The target is a C2 Aida-type domain-containing protein from Metazoa, and the binder is a 78-residue minibinder.

Target sequence: MSDVNKTIQKWHASFKKGTDFDSWGQLVEAIDEYQILARQMQKEVQSASSDFTEEQKKTLGKIATCLEMRSASLQCTQTKEEFKLEDLKKLETIIKNILTYNKEFPFEVQPVPLRKILAPGEEENLELEEEEDAAAGAGSTEAFPPRAPGTLLPRLPSEPGMTLLTIKIEKIGLKDAGQCIDPYMTISVKDVNGVDLNPVQDTPVATRKEDTYVHFSVDIEIQRHLEKLPKGAAIFFEFKHYKPKKKFTSTKCFAFMEMDEIKPGPIVIELYKKPTDFKRKKLQLLTKKPLYLHLHQTLHKDS
Starting binder, the first parent sequence: MTREKLIEFIRRAGYGVPDDGDLSIYLTRQLRLLRFRIENDESIAEMPDEQFSLLYQVLNRALRRATGMSIEEYLERQ

In silico complex, binder last:
């Protein structure tokens, strides 16, 4: 019972993620999420040991077809019979309530195997890009170290005519987020040469994890008025976690934001492979298709 | 950044972006998909301002990483 409900919650979250990317115009991300979810549902439909009824499997198969049709519409493989985002969103409540759904499916669709629908240039692989974990497993046998409580600093005093920045770290998207042990963020402000401009801050260890998100919901107070930052300064976000086989905490990935990107409201920043390149010269994405750090910026200006 | 300028960028870009990195590959694919949406009256022009701002920021960062130019700079050079 709880395994079925966890599966439905996972599918609902994946559906929301895909439709959010779609609505944001991040179409590469939306297509990928839809194809992954469709494949997961089709795998369940084909399973002999499934906890879903035959009628529920029929509904799941039709949902998978709709996801594939939206993916194909986004990839410009169908011109006239487009499956629109507004129509796809009608399936959210059906997914959430799959165990009790007994109405007619709202669209005339037939189950179609996901593997038959590929975008041009994507025929190589439909699976998620695999992050490269450090393969070196030369770990010690030492005990897991206790996590640090964080070193967040309070907002600076306001100054007339100057601006302070608060960055809320909402969440970070990772393929293996649920497997990260004692995850936290290190935040630094660097000049163009990678030299620290103010004290480095660590968040507390995050305690809320999903399969593909670590949630922080923590405010970072930037320790310098924006007008006092030198040209070329950037804010760096390093995601760190404990590696039990290696017996130490290390950076998994990083993101950065340059001063001219600061504006009120949400921002998503792509994740890069370690080691952190504070000079921003040799950047490699963590994954072939970007994963993101989700932030919210608040500006505080005293007149 | 105005919607008109971003739409202009989406229509024009893809012929001058280097194809030598993960972000340039991503940007090229994203622009191709968005161009189709714009040309087929999909609702890029109708998306809420917050979502539009997020799209601009994602594309601008990808372009800056791939070429060293902002979207505004790219448009001025053409």
């Amino acid at each position: 019972m709880s395994d079925v409900n966890k599966t439905i919650q996972k599918w609902h979250a994946s559906f929301k993620k895909g439709t959010d990317f779609d609505s944001w115009g991040q179409l590469v991300e939306a297509i990928d999420e839809y194809q992954i979810l469709a494949r997961q549902m089709q795998k369940e439909v084909q399973s002999a040991s499934s906890d879903f009824t035959e009628e529920q499997k029929k509904t799941l198969g039709k949902i998978a077809t709709c996801l594939e049709m939206r993916s194909a519409s986004l990839q410009c493989t169908q011109t006239k019979e487009e499956f629109k985002l507004e129509d796809l969103k009608k399936l959210e409540t059906i997914i959430k309530n799959i165990l009790t759904y007994n109405k007619e499916f709202p669209f005339e669709v037939q189950p179609v195997p996901l593997r038959k629908i590929l975008a041009p240039g994507e025929e190589e692989n439909l699976e998620l890009e695999e992050e490269e974990d450090a393969a070196a497993g030369a770990g010690s046998t030492e005990a897991f170290p206790p996590r640090a409580p964080g070193t967040l600093l309070p907002r600076l005093p306001s100054e007339p005519g100057m601006t302070l920045l608060t960055i809320k770290i909402e969440k970070i998207g990772l393929k293996d987020a649920g497997q990260c042990i004692d995850p936290y963020m290190t935040i630094s402000v660097k000049d163009v040469n990678g030299v620290d401009l103010n004290p480095v801050q660590d968040t507390p260890v995050a305690t809320r994890k999903e399969d593909t998100y670590v949630h922080f919901s923590v405010d970072i107070e930037i320790q310098r008025h924006l007008e006092k930052l030198p040209k070329g300064a950037a804010i760096f976000f390093e995601f760190k976690h404990y590696k039990p086989k290696k017996k130490f905490t290390s950076t998994k990935c990083f993101a950065f934001m340059e001063m001219d990107e600061i504006k009120p409201g949400p921002i998503v920043i792509e994740l890069y492979k370690k080691p952190t390149d504070f000079k921003r010269k040799k950047l490699q994405l963590l994954t072939k298709k970007p994963l993101y750090l989700h932030l919210h910026q608040t500006l505080h200006k005293d007149s | 950044m105005t919607r008109e300028k971003l739409i202009e960028f989406i229509r024009r870009a893809g012929y001058g972006v280097p194809d030598d990195g993960d972000l340039s590959i991503y940007l090229t694919r994203q622009l191709r998909l968005l161009r189709f949406r714009i040309e087929n009256d999909e609702s890029i022009a109708e998306m809420p301002d917050e979502q539009f701002s997020l799209l601009y920021q994602v594309l601008n960062r990808a372009l800056r990483r791939a070429t060293g130019m902002s979207i505004e700079e790219y448009l001025e050079r053409q």

Nothing here is measured: the structures are predicted, and every effect is read from how a structure prediction model rates the interface.

The first step makes two edits to the binder, isoleucine in place of Glu42 and leucine in place of Glu50. Against the target: strongly unfavorable, by prediction. Glu42 sits in a loop with no lasting target contact, while Glu50, on helix 3, rests against the target's Pro266. With both changed, the model can't place the binder with confidence. Two acidic residues become greasy ones, but the contacts don't say which swap does the harm. The parent sequence stays.

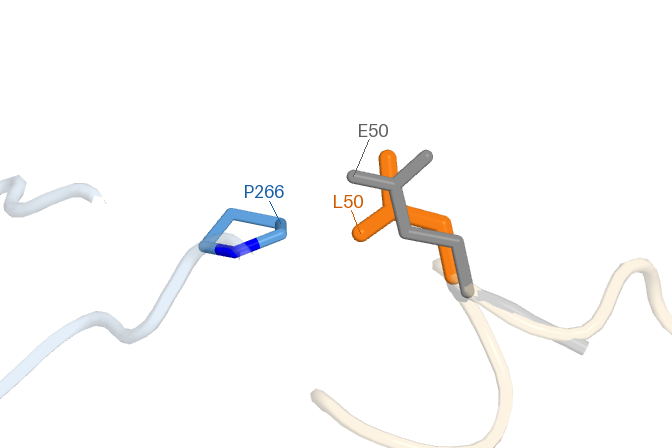
Close-up of leucine in place of Glu50, laid onto the earlier design's pose, with the old side chain gray, the new one orange and the target's Pro266 blue. Dashes in these pictures mark polar contacts in a single prediction; a bond that most other predictions lack is treated as absent in the text.

Next, proline in place of Arg61, in the middle of binder helix 3. With this edit in place, the target is predicted to be engaged far worse than by the parent sequence. Arg61 packs on the target's Glu261 and Ile269 and forms a salt bridge with its Glu270. Proline has no charge to offer Glu270 and is also a poor fit inside a helix, which probably explains why no reliable pose comes back. The edit is dropped.

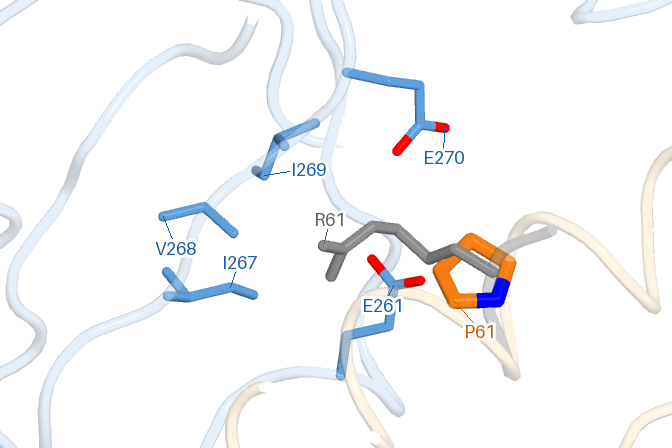
Close-up of proline in place of Arg61, laid onto the earlier design's pose, with target residues Glu261, Ile267, Val268, Ile269 and Glu270.

The same position gets a gentler test: threonine in place of Arg61. My guess, going by the model, is that this edit weakens binding greatly. Threonine doesn't break a helix the way proline can, yet the predicted pose is lost again. What the two edits share is the loss of a long, positively charged side chain facing the target's Glu261 and Glu270, so that is the likelier common cause. Arg61 stays.

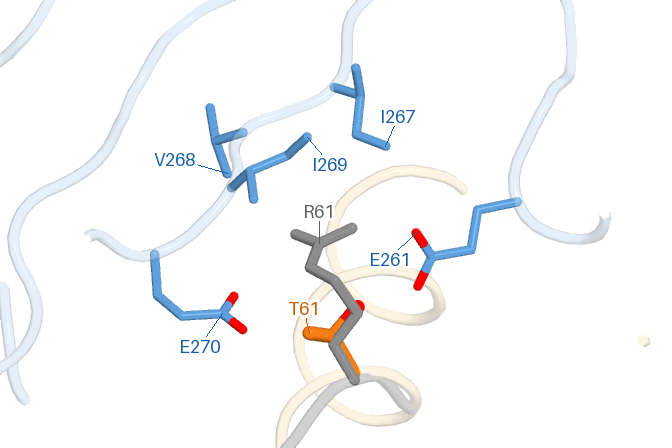
Close-up of threonine in place of Arg61, laid onto the earlier design's pose, with target residues Glu261, Ile267, Val268, Ile269 and Glu270.

Now to binder helix 2, with tyrosine in place of Asp22. The modeled complex suggests that this edit, versus the parent sequence, greatly loosens binding to the target. Asp22 has one listed contact, packing against the target's Leu285, and with tyrosine there the model has no dependable pose to show. The swap trades a small acidic side chain for a large aromatic one, so size and charge change together. One modest contact doesn't explain so large a drop. The parent sequence is unchanged.

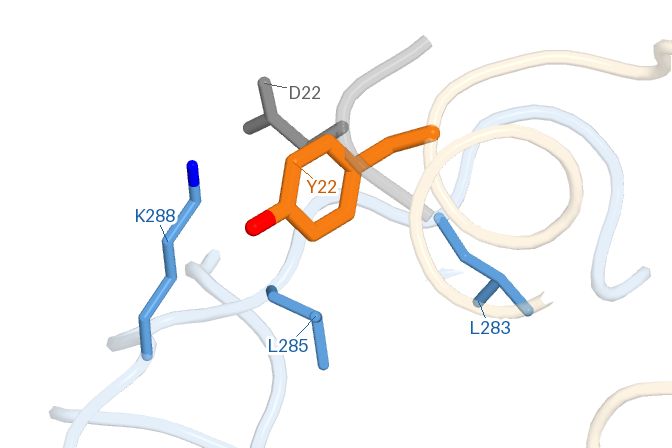
Close-up of tyrosine in place of Asp22, with target residues Leu283, Leu285 and Lys288.

Tried proline in place of Leu55 together with methionine in place of Gln57, both on binder helix 3; binding to the target drops sharply, per model. Leu55 packs on the target's Gly25, and Gln57 on its Ile267. Neither contact can be followed afterwards, because the predicted placement isn't trustworthy. Proline within a helix is the obvious suspect, but the two edits came together, so methionine can't be cleared or blamed. Neither is kept.

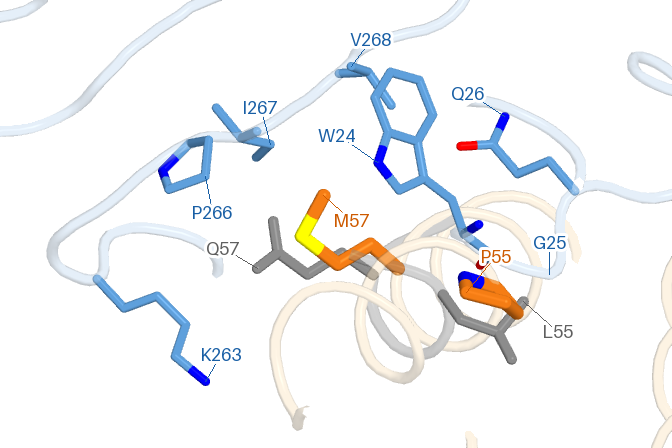
Close-up of methionine in place of Gln57 and proline in place of Leu55, laid onto the earlier design's pose, with target residues Trp24, Gly25, Gln26, Lys263, Pro266, Ile267 and Val268.

Another pair: glutamate in place of Gln30 on binder helix 2, and serine in place of Gln57 on helix 3. Against the target: unfavorable, by prediction. Gln30 starts out well connected, packing on the target's Gln26 and Val28 and hydrogen-bonding to Glu29 and to the backbone of Leu27 and Val28. Glutamate holds none of that steadily. Serine at 57 swaps packing on Ile267 for a hydrogen bond to the backbone of Val268. A negative charge near the target's Glu29 may be part of the trouble, though the pair can't be separated. Both edits are discarded.

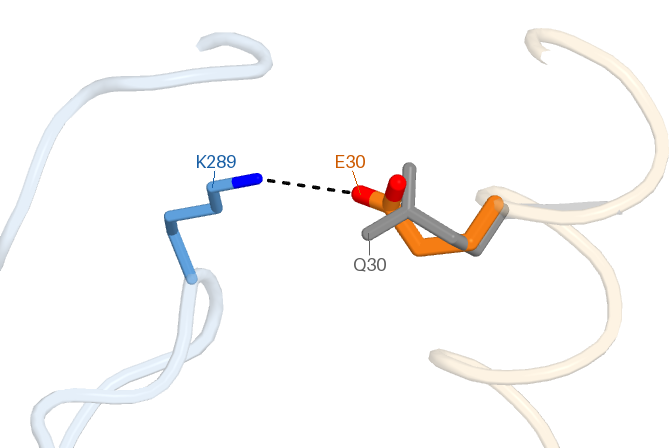
Close-up of glutamate in place of Gln30, with the old binder laid onto the new pose and the target's Lys289 drawn.

Back on helix 2, the edit is lysine in place of Leu23. With it in place, the target is predicted to be engaged worse than by the parent sequence. Leu23 packs on the target's Tyr272 and Leu285; the lysine finds no steady partner. Elsewhere, the binder's Tyr26 gains packing on Lys289, but Arg64 loses its salt bridge with Glu258. A charged side chain is likely a poor replacement for a greasy one beside Leu285. Leu23 stays.

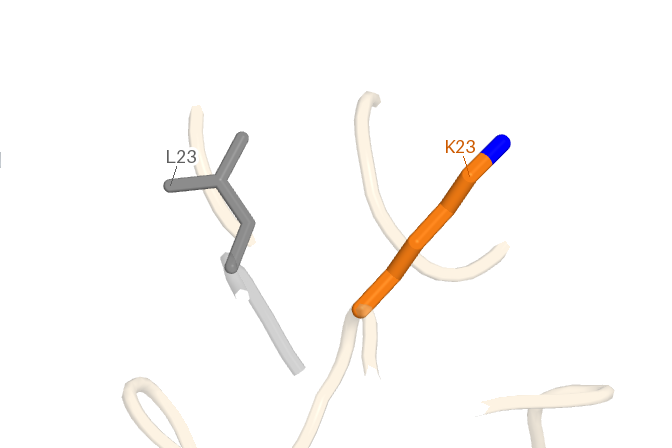
Close-up of lysine in place of Leu23, with the old binder laid onto the new pose and no target residue close enough to be drawn.

Position 30 again, this time with threonine in place of Gln30. My guess from the prediction is that this edit weakens binding greatly. The parent's glutamine both packs and hydrogen-bonds along the target's 26 to 29 stretch. Threonine is polar too, but shorter, so it probably can't reach the same partners. The model offers no firm pose to check that against, and the edit isn't carried forward.

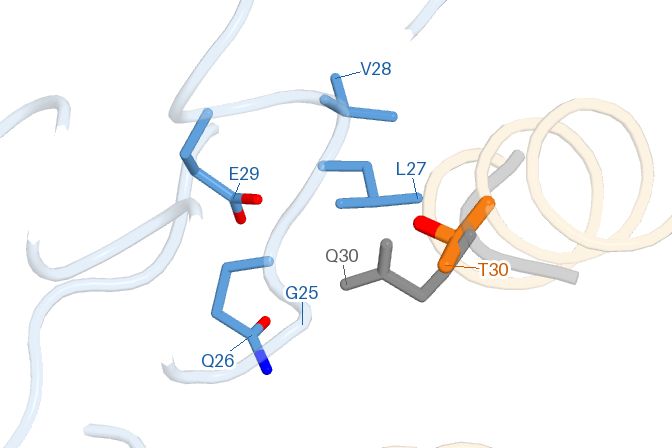
Close-up of threonine in place of Gln30, with target residues Gly25, Gln26, Leu27, Val28 and Glu29.

Asp22 also gets a second look, with asparagine in its place. The modeled complex suggests that this edit, versus the parent sequence, greatly loosens binding to the target. Asparagine is nearly the same size as aspartate, so the main thing removed is the negative charge. Target lysines lie nearby, which makes charge a plausible reason, but the only listed contact is packing on Leu285, and the new pose is too uncertain to settle it. Asp22 remains.

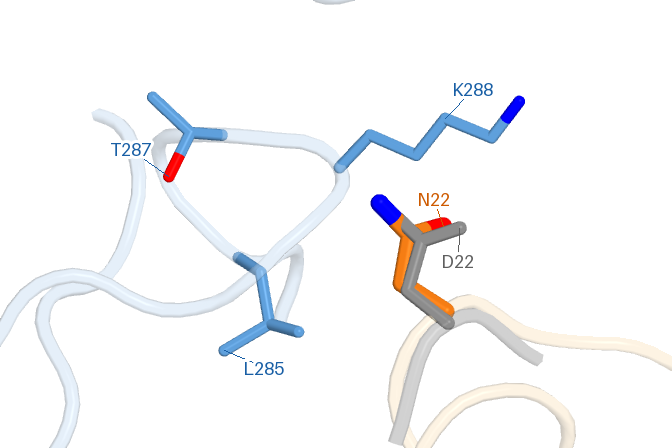
Close-up of asparagine in place of Asp22, with target residues Leu285, Thr287 and Lys288.

Tried threonine in place of Leu33 and phenylalanine in place of Leu34, neighbors on binder helix 2; binding to the target drops sharply, per model. Leu33 packs on the target's Leu27, Val28 and Ile31, and Leu34 on Gly25 and Leu27. The pose doesn't survive with any confidence. Threonine is smaller and less greasy than leucine, while phenylalanine is bulkier, so either could plausibly hurt, and this step can't say which does. The parent sequence stands.

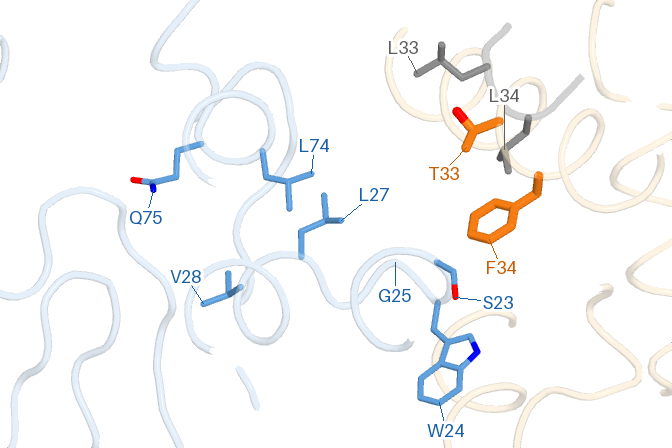
Close-up of threonine in place of Leu33 and phenylalanine in place of Leu34, with target residues Ser23, Trp24, Gly25, Leu27, Val28, Leu74 and Gln75.

Isoleucine in place of Phe36, further along helix 2, against the target: favorable, by prediction. Phe36 packs on the target's Cys76, whereas the isoleucine packs on Thr77. The binder's Leu54 also picks up Val268, while Leu23 lets go of Tyr272 and Gln30 loses its hydrogen bond to Glu29. With gains and losses this mixed, the contacts don't fully explain the improvement; a smaller greasy side chain may simply suit the spot. This edit is kept, and the parent sequence now carries Ile36.

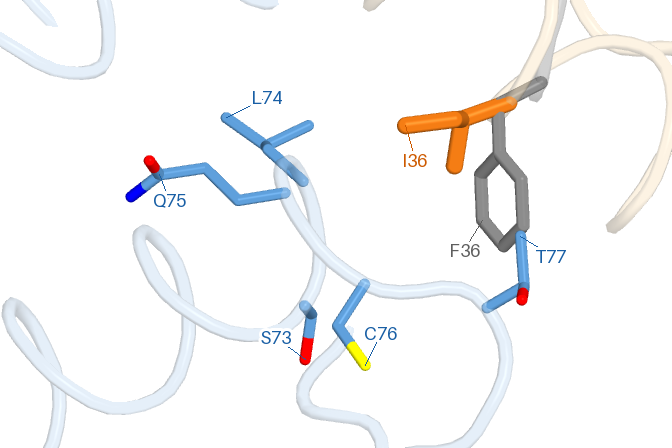
Close-up of isoleucine in place of Phe36, with target residues Ser73, Leu74, Gln75, Cys76 and Thr77.

Next is arginine in place of Asn40, also on helix 2. With this edit in place, the target is predicted to be engaged better than by the parent sequence. Asn40 makes only fleeting contact with the target's Cys76 and Thr77. Arginine hydrogen-bonds to the backbone of both and adds a salt bridge with Glu82. A longer, positively charged side chain near an acidic residue is a sensible explanation. Arg40 joins Ile36 in the parent sequence.

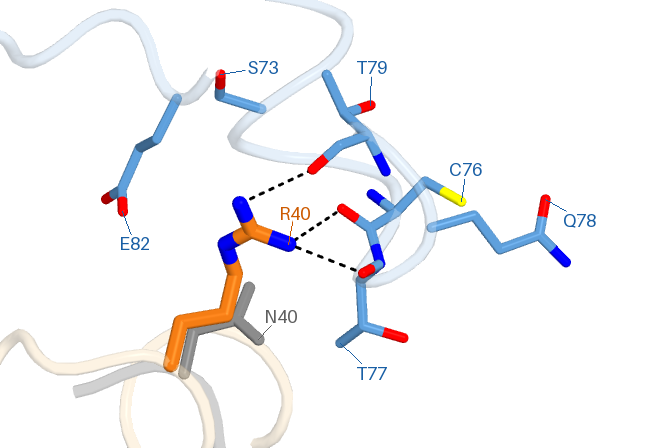
Close-up of arginine in place of Asn40, with target residues Ser73, Cys76, Thr77, Gln78, Thr79 and Glu82.

Position 30 comes up once more, with methionine in place of Gln30. My guess, based on the model, is that this edit weakens binding greatly. In the current parent, Gln30 hydrogen-bonds to the backbone of the target's Gly25, Leu27 and Val28. Methionine still packs on Gln26, Leu27 and Val28, but every one of those hydrogen bonds goes. Its side chain is long enough yet lacks the polar amide, the likely reason packing alone doesn't make up the loss. Gln30 stays.

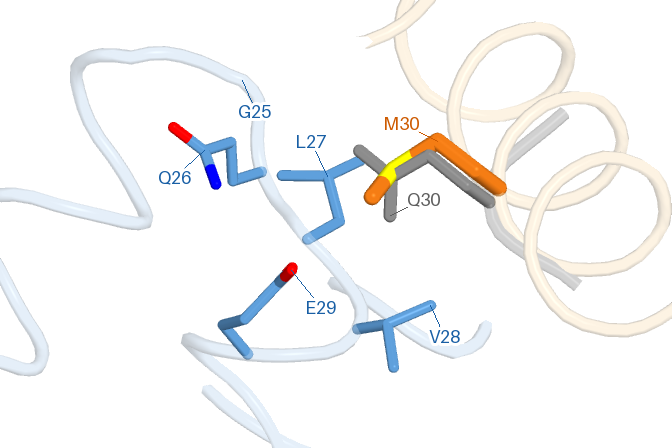
Close-up of methionine in place of Gln30, with target residues Gly25, Gln26, Leu27, Val28 and Glu29.

This step pairs methionine in place of Leu23 on helix 2 with glutamine in place of Leu54 on helix 3. The modeled complex suggests that the pair, versus the parent sequence, tightens binding to the target. Leu23 packs on Leu285 alone; Met23 reaches Glu270, Leu285 and Pro290. Leu54 packs on Trp24, Pro266, Ile267 and Val268; Gln54 keeps only Val268 but gains a hydrogen bond to Gln26. The flexible methionine may account for the wider contact, but the credit can't be divided. Both edits enter the parent sequence.

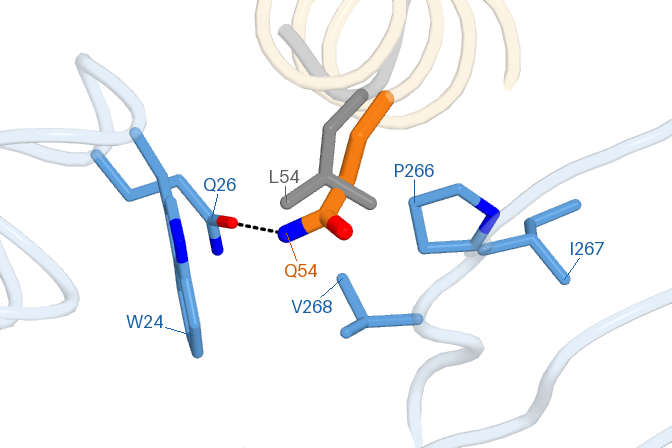
Close-up of glutamine in place of Leu54, with target residues Trp24, Gln26, Pro266, Ile267 and Val268.

Tried glutamine in place of Leu34 on helix 2; binding to the target drops sharply, per model. Leu34 packs on the target's Leu27, a greasy partner for a greasy side chain. Glutamine is of similar length but polar, a likely mismatch there, and no credible pose emerges. The edit is rejected.

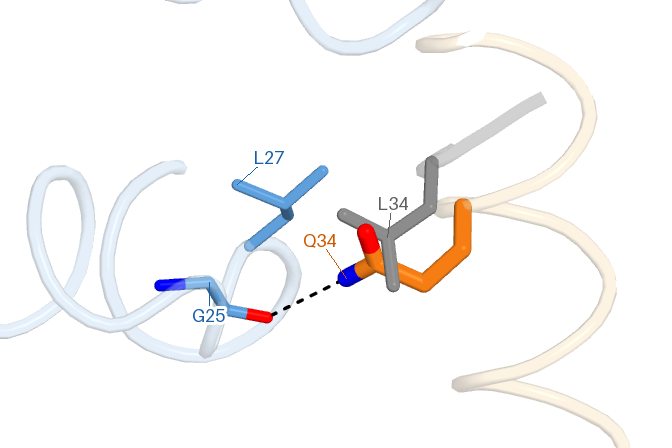
Close-up of glutamine in place of Leu34, with target residues Gly25 and Leu27.

That leaves the binder with Met23, Ile36, Arg40 and Gln54 as the overall best, predicted to be far better than the starting design.

Best design: MTREKLIEFIRRAGYGVPDDGDMSIYLTRQLRLLRIRIERDESIAEMPDEQFSQLYQVLNRALRRATGMSIEEYLERQ

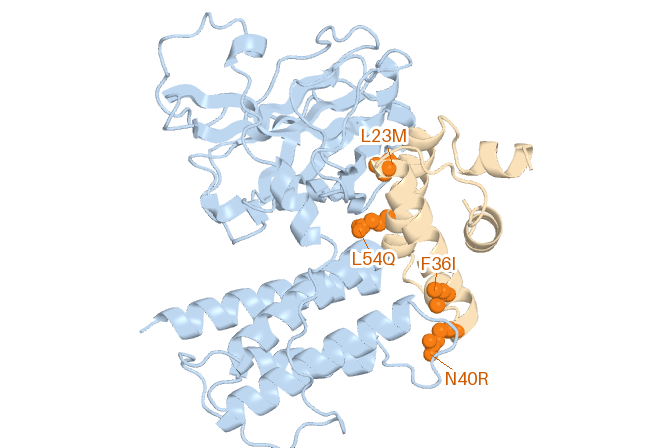
The whole complex, target pale blue and binder pale orange, with the side chains that differ from the start as orange spheres.

So what does this target want from a binder? The predictions favor two helices with a clear division of labor. On helix 2, keep Gln30: glutamate (tested alongside another edit), threonine and methionine all do worse, which points to a side chain that is long, polar and uncharged, able to hydrogen-bond to the target's backbone around Leu27 and Val28. Keep position 34 greasy, since glutamine fails there on its own; Leu33 probably matters too, but was only tested together with Leu34. Position 23 also favors a greasy side chain over lysine, with methionine promising but unproven alone. Isoleucine suits position 36, and arginine at 40 suits the target's Glu82.

On helix 3, the target's acidic patch, Glu258, Asp260, Glu261 and Glu270, calls for positive charge. Arg61 is the tested case, and neither replacement is tolerated; Arg64 and Arg65 face the same patch but were never changed. Glutamine at 54 is acceptable in the company of Met23. Avoid proline within this helix, and leave Asp22 alone, even though its contacts don't fully show why it matters.